# Substitutions in a minibinder against an antitoxin Xre/MbcA/ParS-like protein

The target is the antitoxin Xre/MbcA/ParS-like toxin-binding domain-containing protein from Pseudomonadota.

Target sequence: MQFATVQPVLARSDLPVITDEEAAALARTTVNLFRGWELTDAEARTLLGDMAQRTWARWKTGDIGRIDRDLRARMAILMGIHKALRYLFADPARGYAWIRKPNAAFAGRSALDVMLRGEITDLIDLRAYLDAERGAW

Starting binder sequence: MKKRKKRKKLTPEEFEELHRIMKKRFGLTKEELKEVIEIISKSYPNLNETVNINGKIVDLMEVWFFLMAYDPDDFGEYDEEEEEE

Structure prediction before any mutation:
């Protein structure tokens, strides 16, 4: 068996590869996702890795600049979370309400509280939880 | 199910950008992309399936995610603000 070159950063098989062009479009999608989740600006910035207030303000107007690898990974995971919620909740509004609801699986915190811890691993953990709920059968 | 407002028409530039992404991601031609967009429009909000377009397996939810980059009303909530053509 030969060593294949793994992804230089992480070899994270559950993170989709996002190209430069896709990243810019997904940034605009992420702004709209967060509007649907009714996030405050502070919450949005936290989920995006403590994004600068100035950068977030520009994103809300569609002014998307350079997008680094961490931010691309965060967006990919957030889209996976959104997809899982749309699968689990036929009515999108119920999924949006669910992210704010206290949950015993999170020690009484909400899914949003989990994401607001601010680490990419918090997003990954939430996505993994939702994927298990989808695949339970 | 919430009633969706009229979807904003993609400008030619927006459609070209979307098509470049969808060609790379799913191998879609422009005509196939238009077909998928129509399917999404008719199927919304039930987008949790794939479709076979000329042998290409297309995840409707993923295409819709990229459509949201151009039209907030495709997010799946009613947005009463008017859209420009």

All structures and changes in binding described here are computational predictions, and none has been checked by experiment.

## I21V

I21V scores below its parent, the starting design. In the binder's first helix, I21 rests against target E21 and E22. Valine is one carbon smaller and may reach the aliphatic stems of these glutamates less well, although the variant cannot be placed reliably enough to tell.

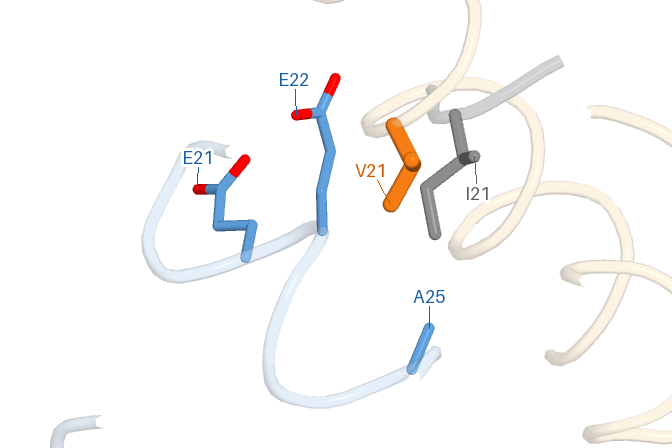
Binder substitution I21V, with the old side chain in gray, the new one in orange and target E21, E22 and A25 in blue. In every panel, a dashed line is a polar contact in that particular model; the description keeps to bonds found in a majority of the models.

## A69S and F75D

Together, A69S and F75D are predicted to be strongly deleterious. Binder A69, in the third helix, lies against target A25 and R28 and has backbone hydrogen bonds with R28 and T29. Binder F75, in a loop, covers target L33, G36 and Y96. Both substitutions put polar groups where nonpolar ones packed, but the bound arrangement is uncertain and their effects cannot be separated.

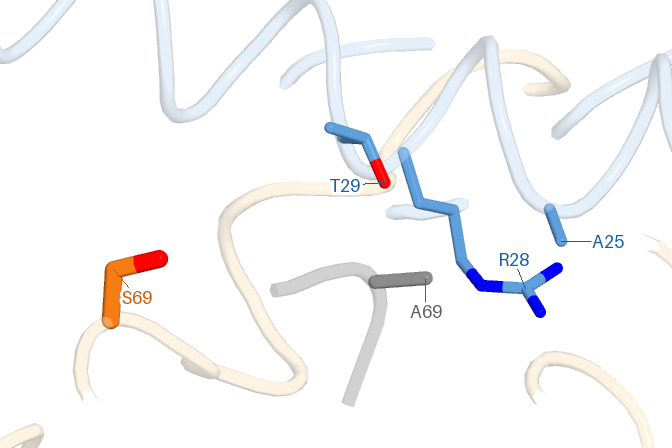
A69S, overlaid on the parent's pose, with target A25, R28 and T29.

## I21E

Predicted binding is much weaker with I21E. No dependable complex emerges, but a carboxylate here would face target E21 and E22, so repulsion probably compounds the loss of isoleucine's packing. That would fit a larger penalty than valine incurs.

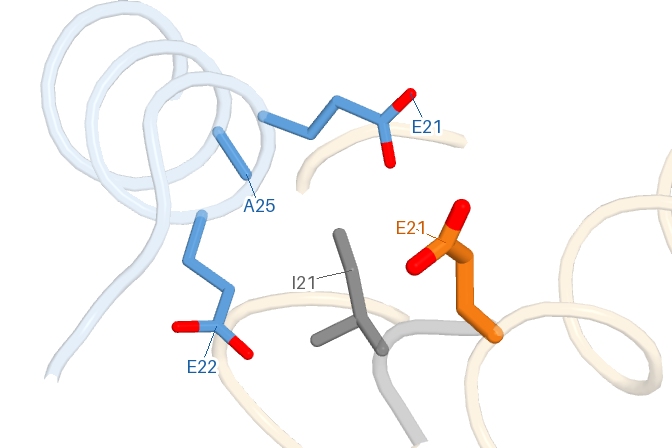
I21E beside target E21, E22 and A25.

## A69L

A69L scores far below the parent. Alanine's methyl group lets the binder's third helix approach target A25, R28 and T29 closely. Leucine is also nonpolar but much bulkier, so crowding is a plausible cause, though the model settles on no clear binding mode.

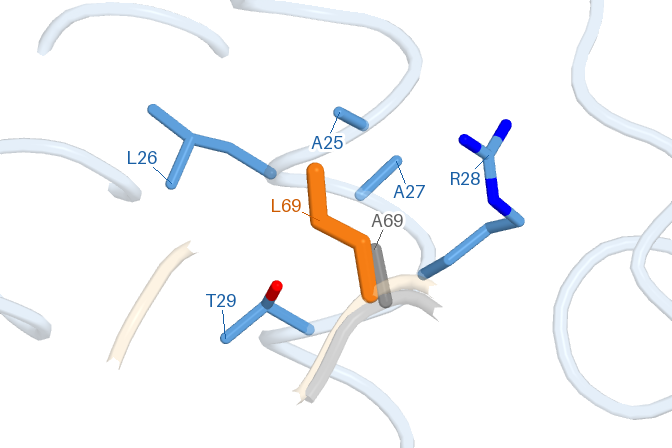
A69L, superimposed on the parent's pose, with target A25, L26, A27, R28 and T29.

## F66S

F66S is expected to hurt considerably. The ring of binder F66 extends from the third helix onto target E22, A25 and L26. Small, polar serine would presumably leave this largely nonpolar patch uncovered, and the variant has no well-defined position on the target.

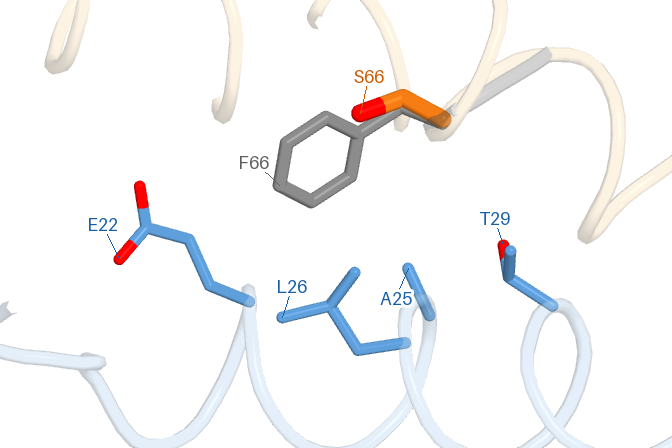
F66S, overlaid on the parent's pose, with target E22, A25, L26 and T29.

## P72I

P72I is predicted to be neutral and is not retained. Binder loop residue P72 only grazes target N32 and R35, and isoleucine makes no lasting contact. The binder shifts, and its D71 gains a hydrogen bond to target N32. Meanwhile binder M61 leaves target R86, binder F75 leaves target G36, and binder E62 loses its salt bridge to target K83. These changes may offset one another or simply matter little.

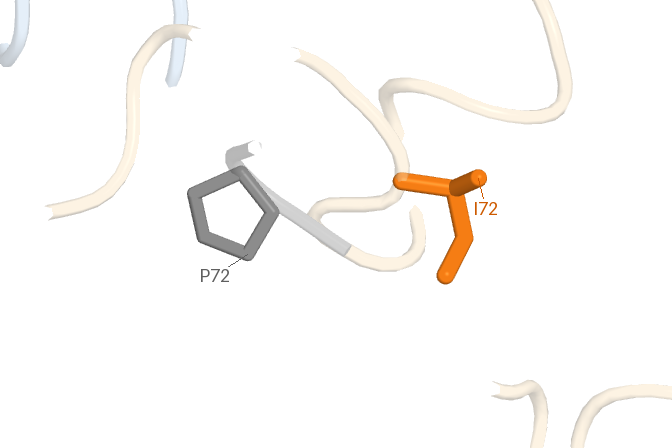
P72I, with the parent laid onto the new pose and no target residue near enough to draw.

## A69V

With A69V the design is much less likely to bind, by the model. Valine branches right beside the backbone, where binder A69 meets target A25 and R28. The complex is too uncertain to inspect, but the result suggests that even modest extra bulk does not fit.

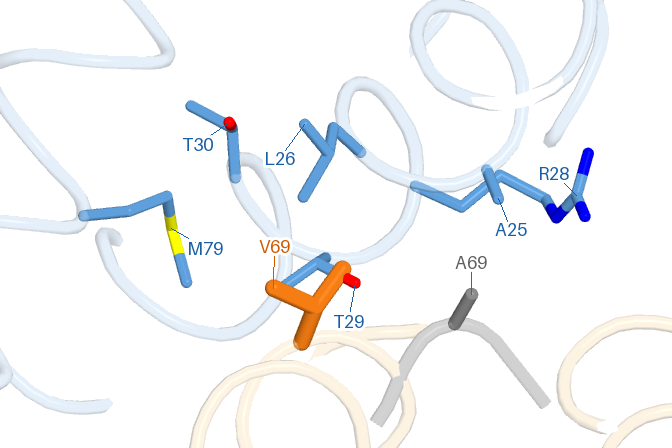
A69V, placed on the parent's pose, with target A25, L26, R28, T29, T30 and M79.

## A69D

A69D is predicted to be highly deleterious. Aspartate might in principle pair with target R28, which binder A69 contacts, but no trustworthy structure supports this. More likely, a larger, charged group is costly to bury where the helices meet so closely.

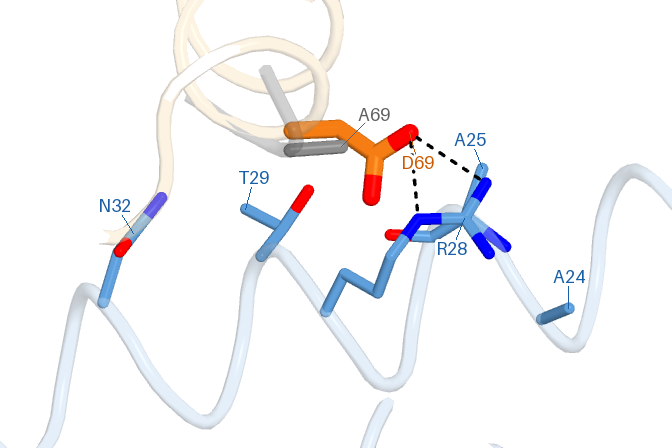
A69D among target A24, A25, R28, T29 and N32.

## K24R and P45D

The variant carrying K24R and P45D scores far above the starting design and becomes the parent. In the binder's first helix, K24 leans on target T19. Arginine keeps that contact and also reaches target E22, packing against it and forming a salt bridge.

Binder loop residue P45 has a backbone hydrogen bond to target R86, whereas D45 has no persistent partner. The salt bridge between binder E62 and target K83 also disappears. Arginine's broad guanidinium group suits a carboxylate and offers the most visible explanation, but neither substitution is tested alone.

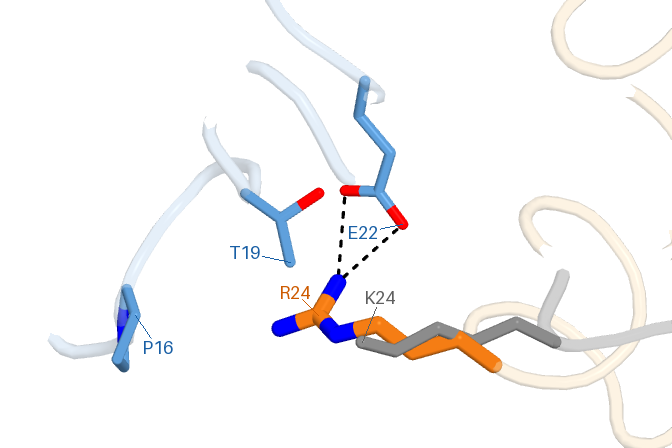
K24R with target P16, T19 and E22.

## R25E and L47P

Combining R25E with L47P makes predicted binding far weaker. Binder R25, in the first helix, lies along target E22 and forms a salt bridge with it, so glutamate would turn attraction into repulsion. Binder L47 only brushes target R86, but proline could distort its loop. Either may contribute, and the model cannot place this variant with confidence.

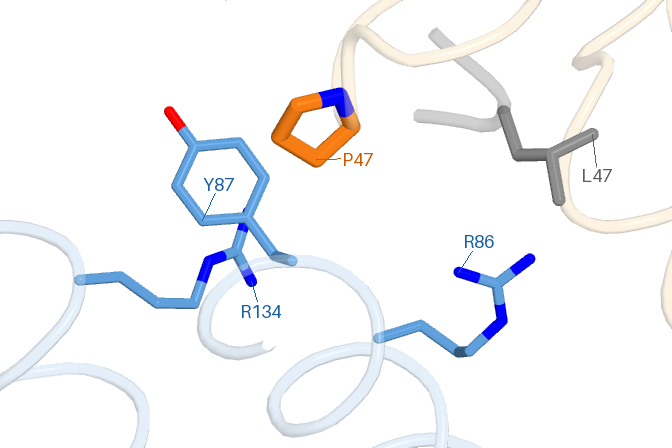
L47P, overlaid on the parent's pose, with target R86, Y87 and R134.

## E62T

E62T is expected to hurt. In this parent, E62 of the binder's third helix makes only glancing contact with target V9 and L10, and threonine has no stable target partner. Elsewhere, binder R24 loses its packing against target E22. The effect may therefore be indirect, perhaps because β-branched threonine is less suited to a helix.

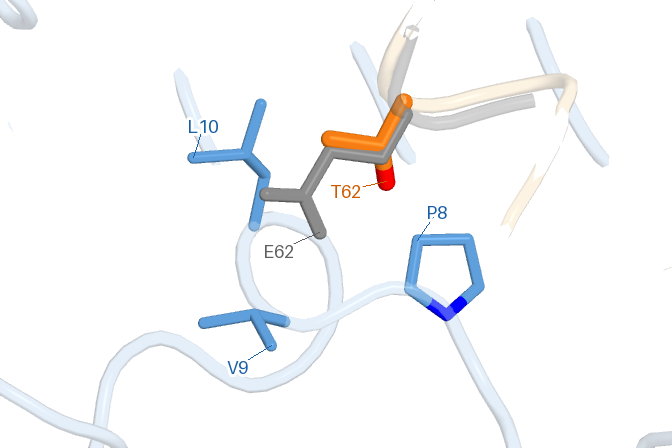
E62T near target P8, V9 and L10.

## R25M and G76M

R25M with G76M scores below the parent. Binder M25 still lies against target E22 and adds packing with target V9 and L10, but cannot form arginine's salt bridge. Binder loop residue G76 skims target P92, and methionine there finds no regular contact. The added packing seems not to repay the lost charge pair, although replacing a flexible glycine could carry its own cost.

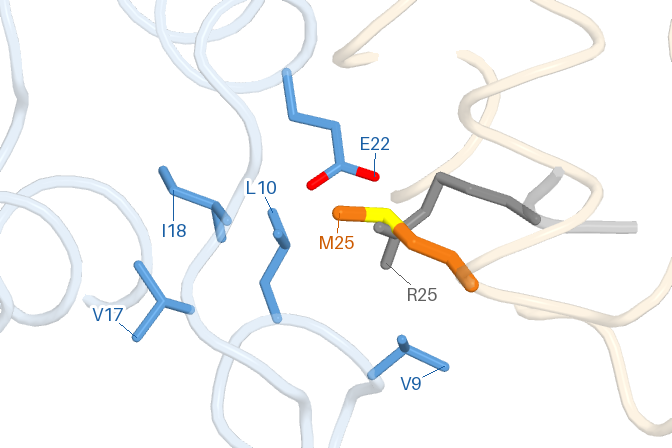
R25M with target V9, L10, V17, I18 and E22.

## W64H

W64H is predicted to be beneficial and is carried forward with K24R and P45D. In the binder's third helix, tryptophan rests on target H82 and R86, whereas the smaller histidine hydrogen-bonds to H82. New packing also appears between binder Y44 and target R86, and between binder Y78 and target D91. This polar part of the target appears to prefer a compact hydrogen-bonding ring to a large indole.

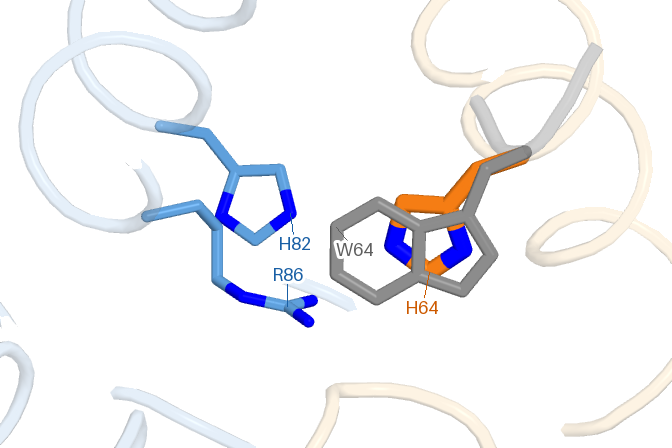
W64H beside target H82 and R86.

## S43L and F75L

S43L and F75L together leave predicted binding essentially unchanged, and the parent stands. Neither serine nor leucine at binder loop position 43 engages the target consistently. Binder L75 keeps the packing and backbone hydrogen bond that F75 makes with target Y96 but loses target G36, and binder Y78 parts from target D91. An aromatic ring at position 75 thus seems dispensable in this background.

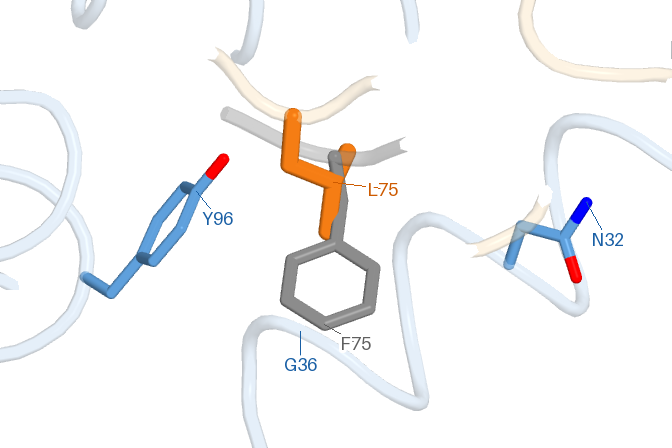
F75L with target N32, G36 and Y96.

## F65I and D71G

Predicted binding is stronger with F65I and D71G, and both pass into the parent. In the binder's third helix, I65 preserves phenylalanine's backbone hydrogen bond to target T29 and its packing against target M79, while giving up target H82. Binder loop position 71 stays at the fringe of target N32 as either aspartate or glycine.

The binder also repositions. Its Y78 leaves target D91, while its D73 gains a salt bridge to target R86 and both packs against and hydrogen-bonds to target Y96. A smaller side chain at 65, a more flexible loop at 71, or both could permit this arrangement.

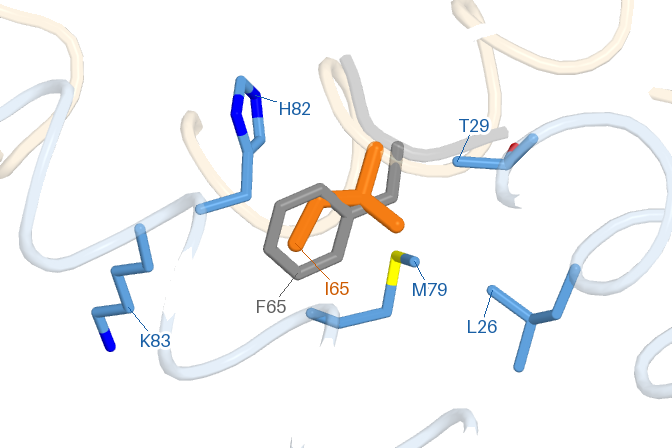
F65I among target L26, T29, M79, H82 and K83.

## F66K and D73S

By the model, the variant with F66K and D73S is less likely to bind than the parent. Binder K66 gives up phenylalanine's packing against target E22, A25 and L26 and scarcely reaches T29. Binder S73 loses aspartate's links to target R86 and Y96 and only grazes N32. As the binder shifts, its Y44 meets target P92 and its R25 stops packing against target E22. Both substitutions remove well-matched contacts, so both may share in the decline.

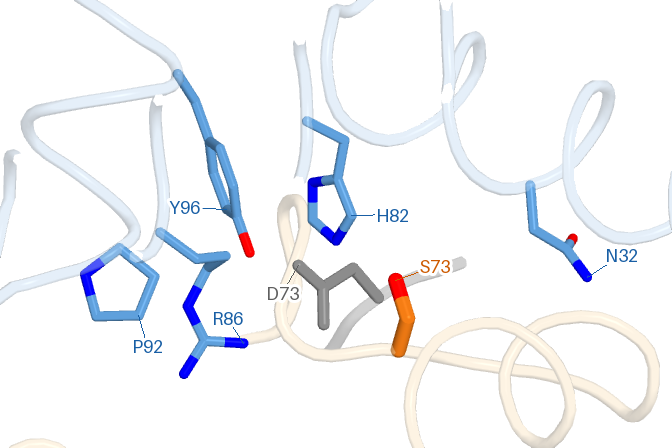
D73S with target N32, H82, R86, P92 and Y96.

## F66Y and A69L

F66Y paired with A69L is predicted to be severely deleterious. Tyrosine adds a hydroxyl where binder F66 meets target E22, A25 and L26, and leucine adds bulk where binder A69 meets target A25 and R28. No reliable bound structure results. Because A69L alone has a similarly large effect in the starting design, it could account for the outcome, leaving tyrosine's effect unknown.

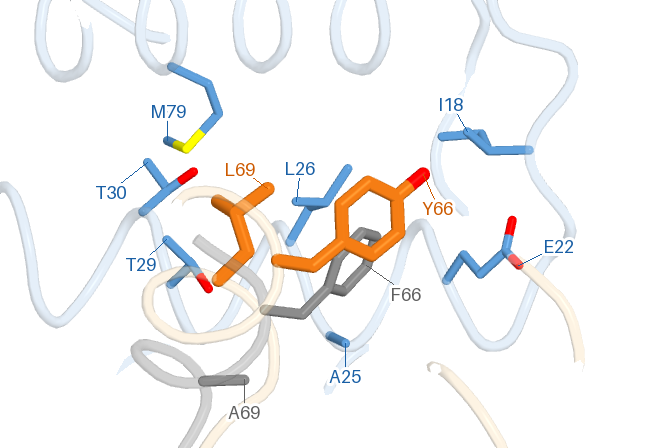
A69L and F66Y, overlaid on the parent's pose, with target I18, E22, A25, L26, T29, T30 and M79.

## R20E and Y70F

The pair R20E and Y70F scores far below the parent. Binder R20, in the first helix, forms a salt bridge with target E21, which glutamate would instead repel. Binder Y70, in the third helix, has only marginal contact with target R28 and N32, and phenylalanine removes just its hydroxyl. Charge reversal is the likelier cause, but it is not isolated and the variant's placement is uncertain.

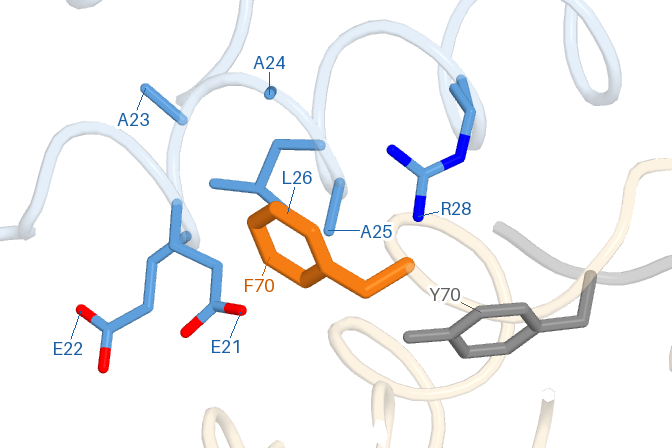
Y70F, superimposed on the parent's pose, with target E21 through L26 and R28.

## The final design and what the target favors

The best design carries K24R, P45D, W64H, F65I and D71G. It scores far above the starting design, and its interface is predicted with confidence.

Final binder sequence: MKKRKKRKKLTPEEFEELHRIMKRRFGLTKEELKEVIEIISKSYDNLNETVNINGKIVDLMEVHIFLMAYGPDDFGEYDEEEEEE

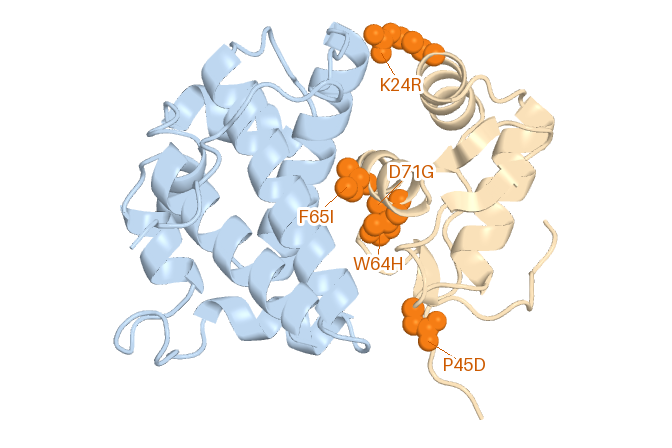
The final complex, with the target in pale blue, the binder in pale orange and side chains that differ from the start as orange spheres.

The predictions favor a positively charged first helix facing the target's acidic E21 and E22. Binder R20 pairs with target E21, binder R24 and R25 pair with target E22, and binder E17 complements target R28. Among these charges, binder I21 supplies nonpolar packing that valine and glutamate do not appear to match.

On the third helix, they favor a close nonpolar fit: binder F66 over target E22, A25 and L26, a minimal A69 against target A25 and R28, and a hydrophobic residue such as I65 on target M79. Binder M61, on target K83 and Y87, and binder M68, on target T29, L33 and H82, extend this surface but are not varied. Polar partners suit the adjoining region, where binder H64 hydrogen-bonds to target H82 and R86, and binder D73 engages target R86 and Y96.

The predictions argue against enlarging binder A69, replacing F66 with a small or charged residue, placing threonine at 62, or bringing acidic side chains toward target E21 and E22. Paired substitutions also suggest, less directly, keeping the charges of binder R20, R25 and D73.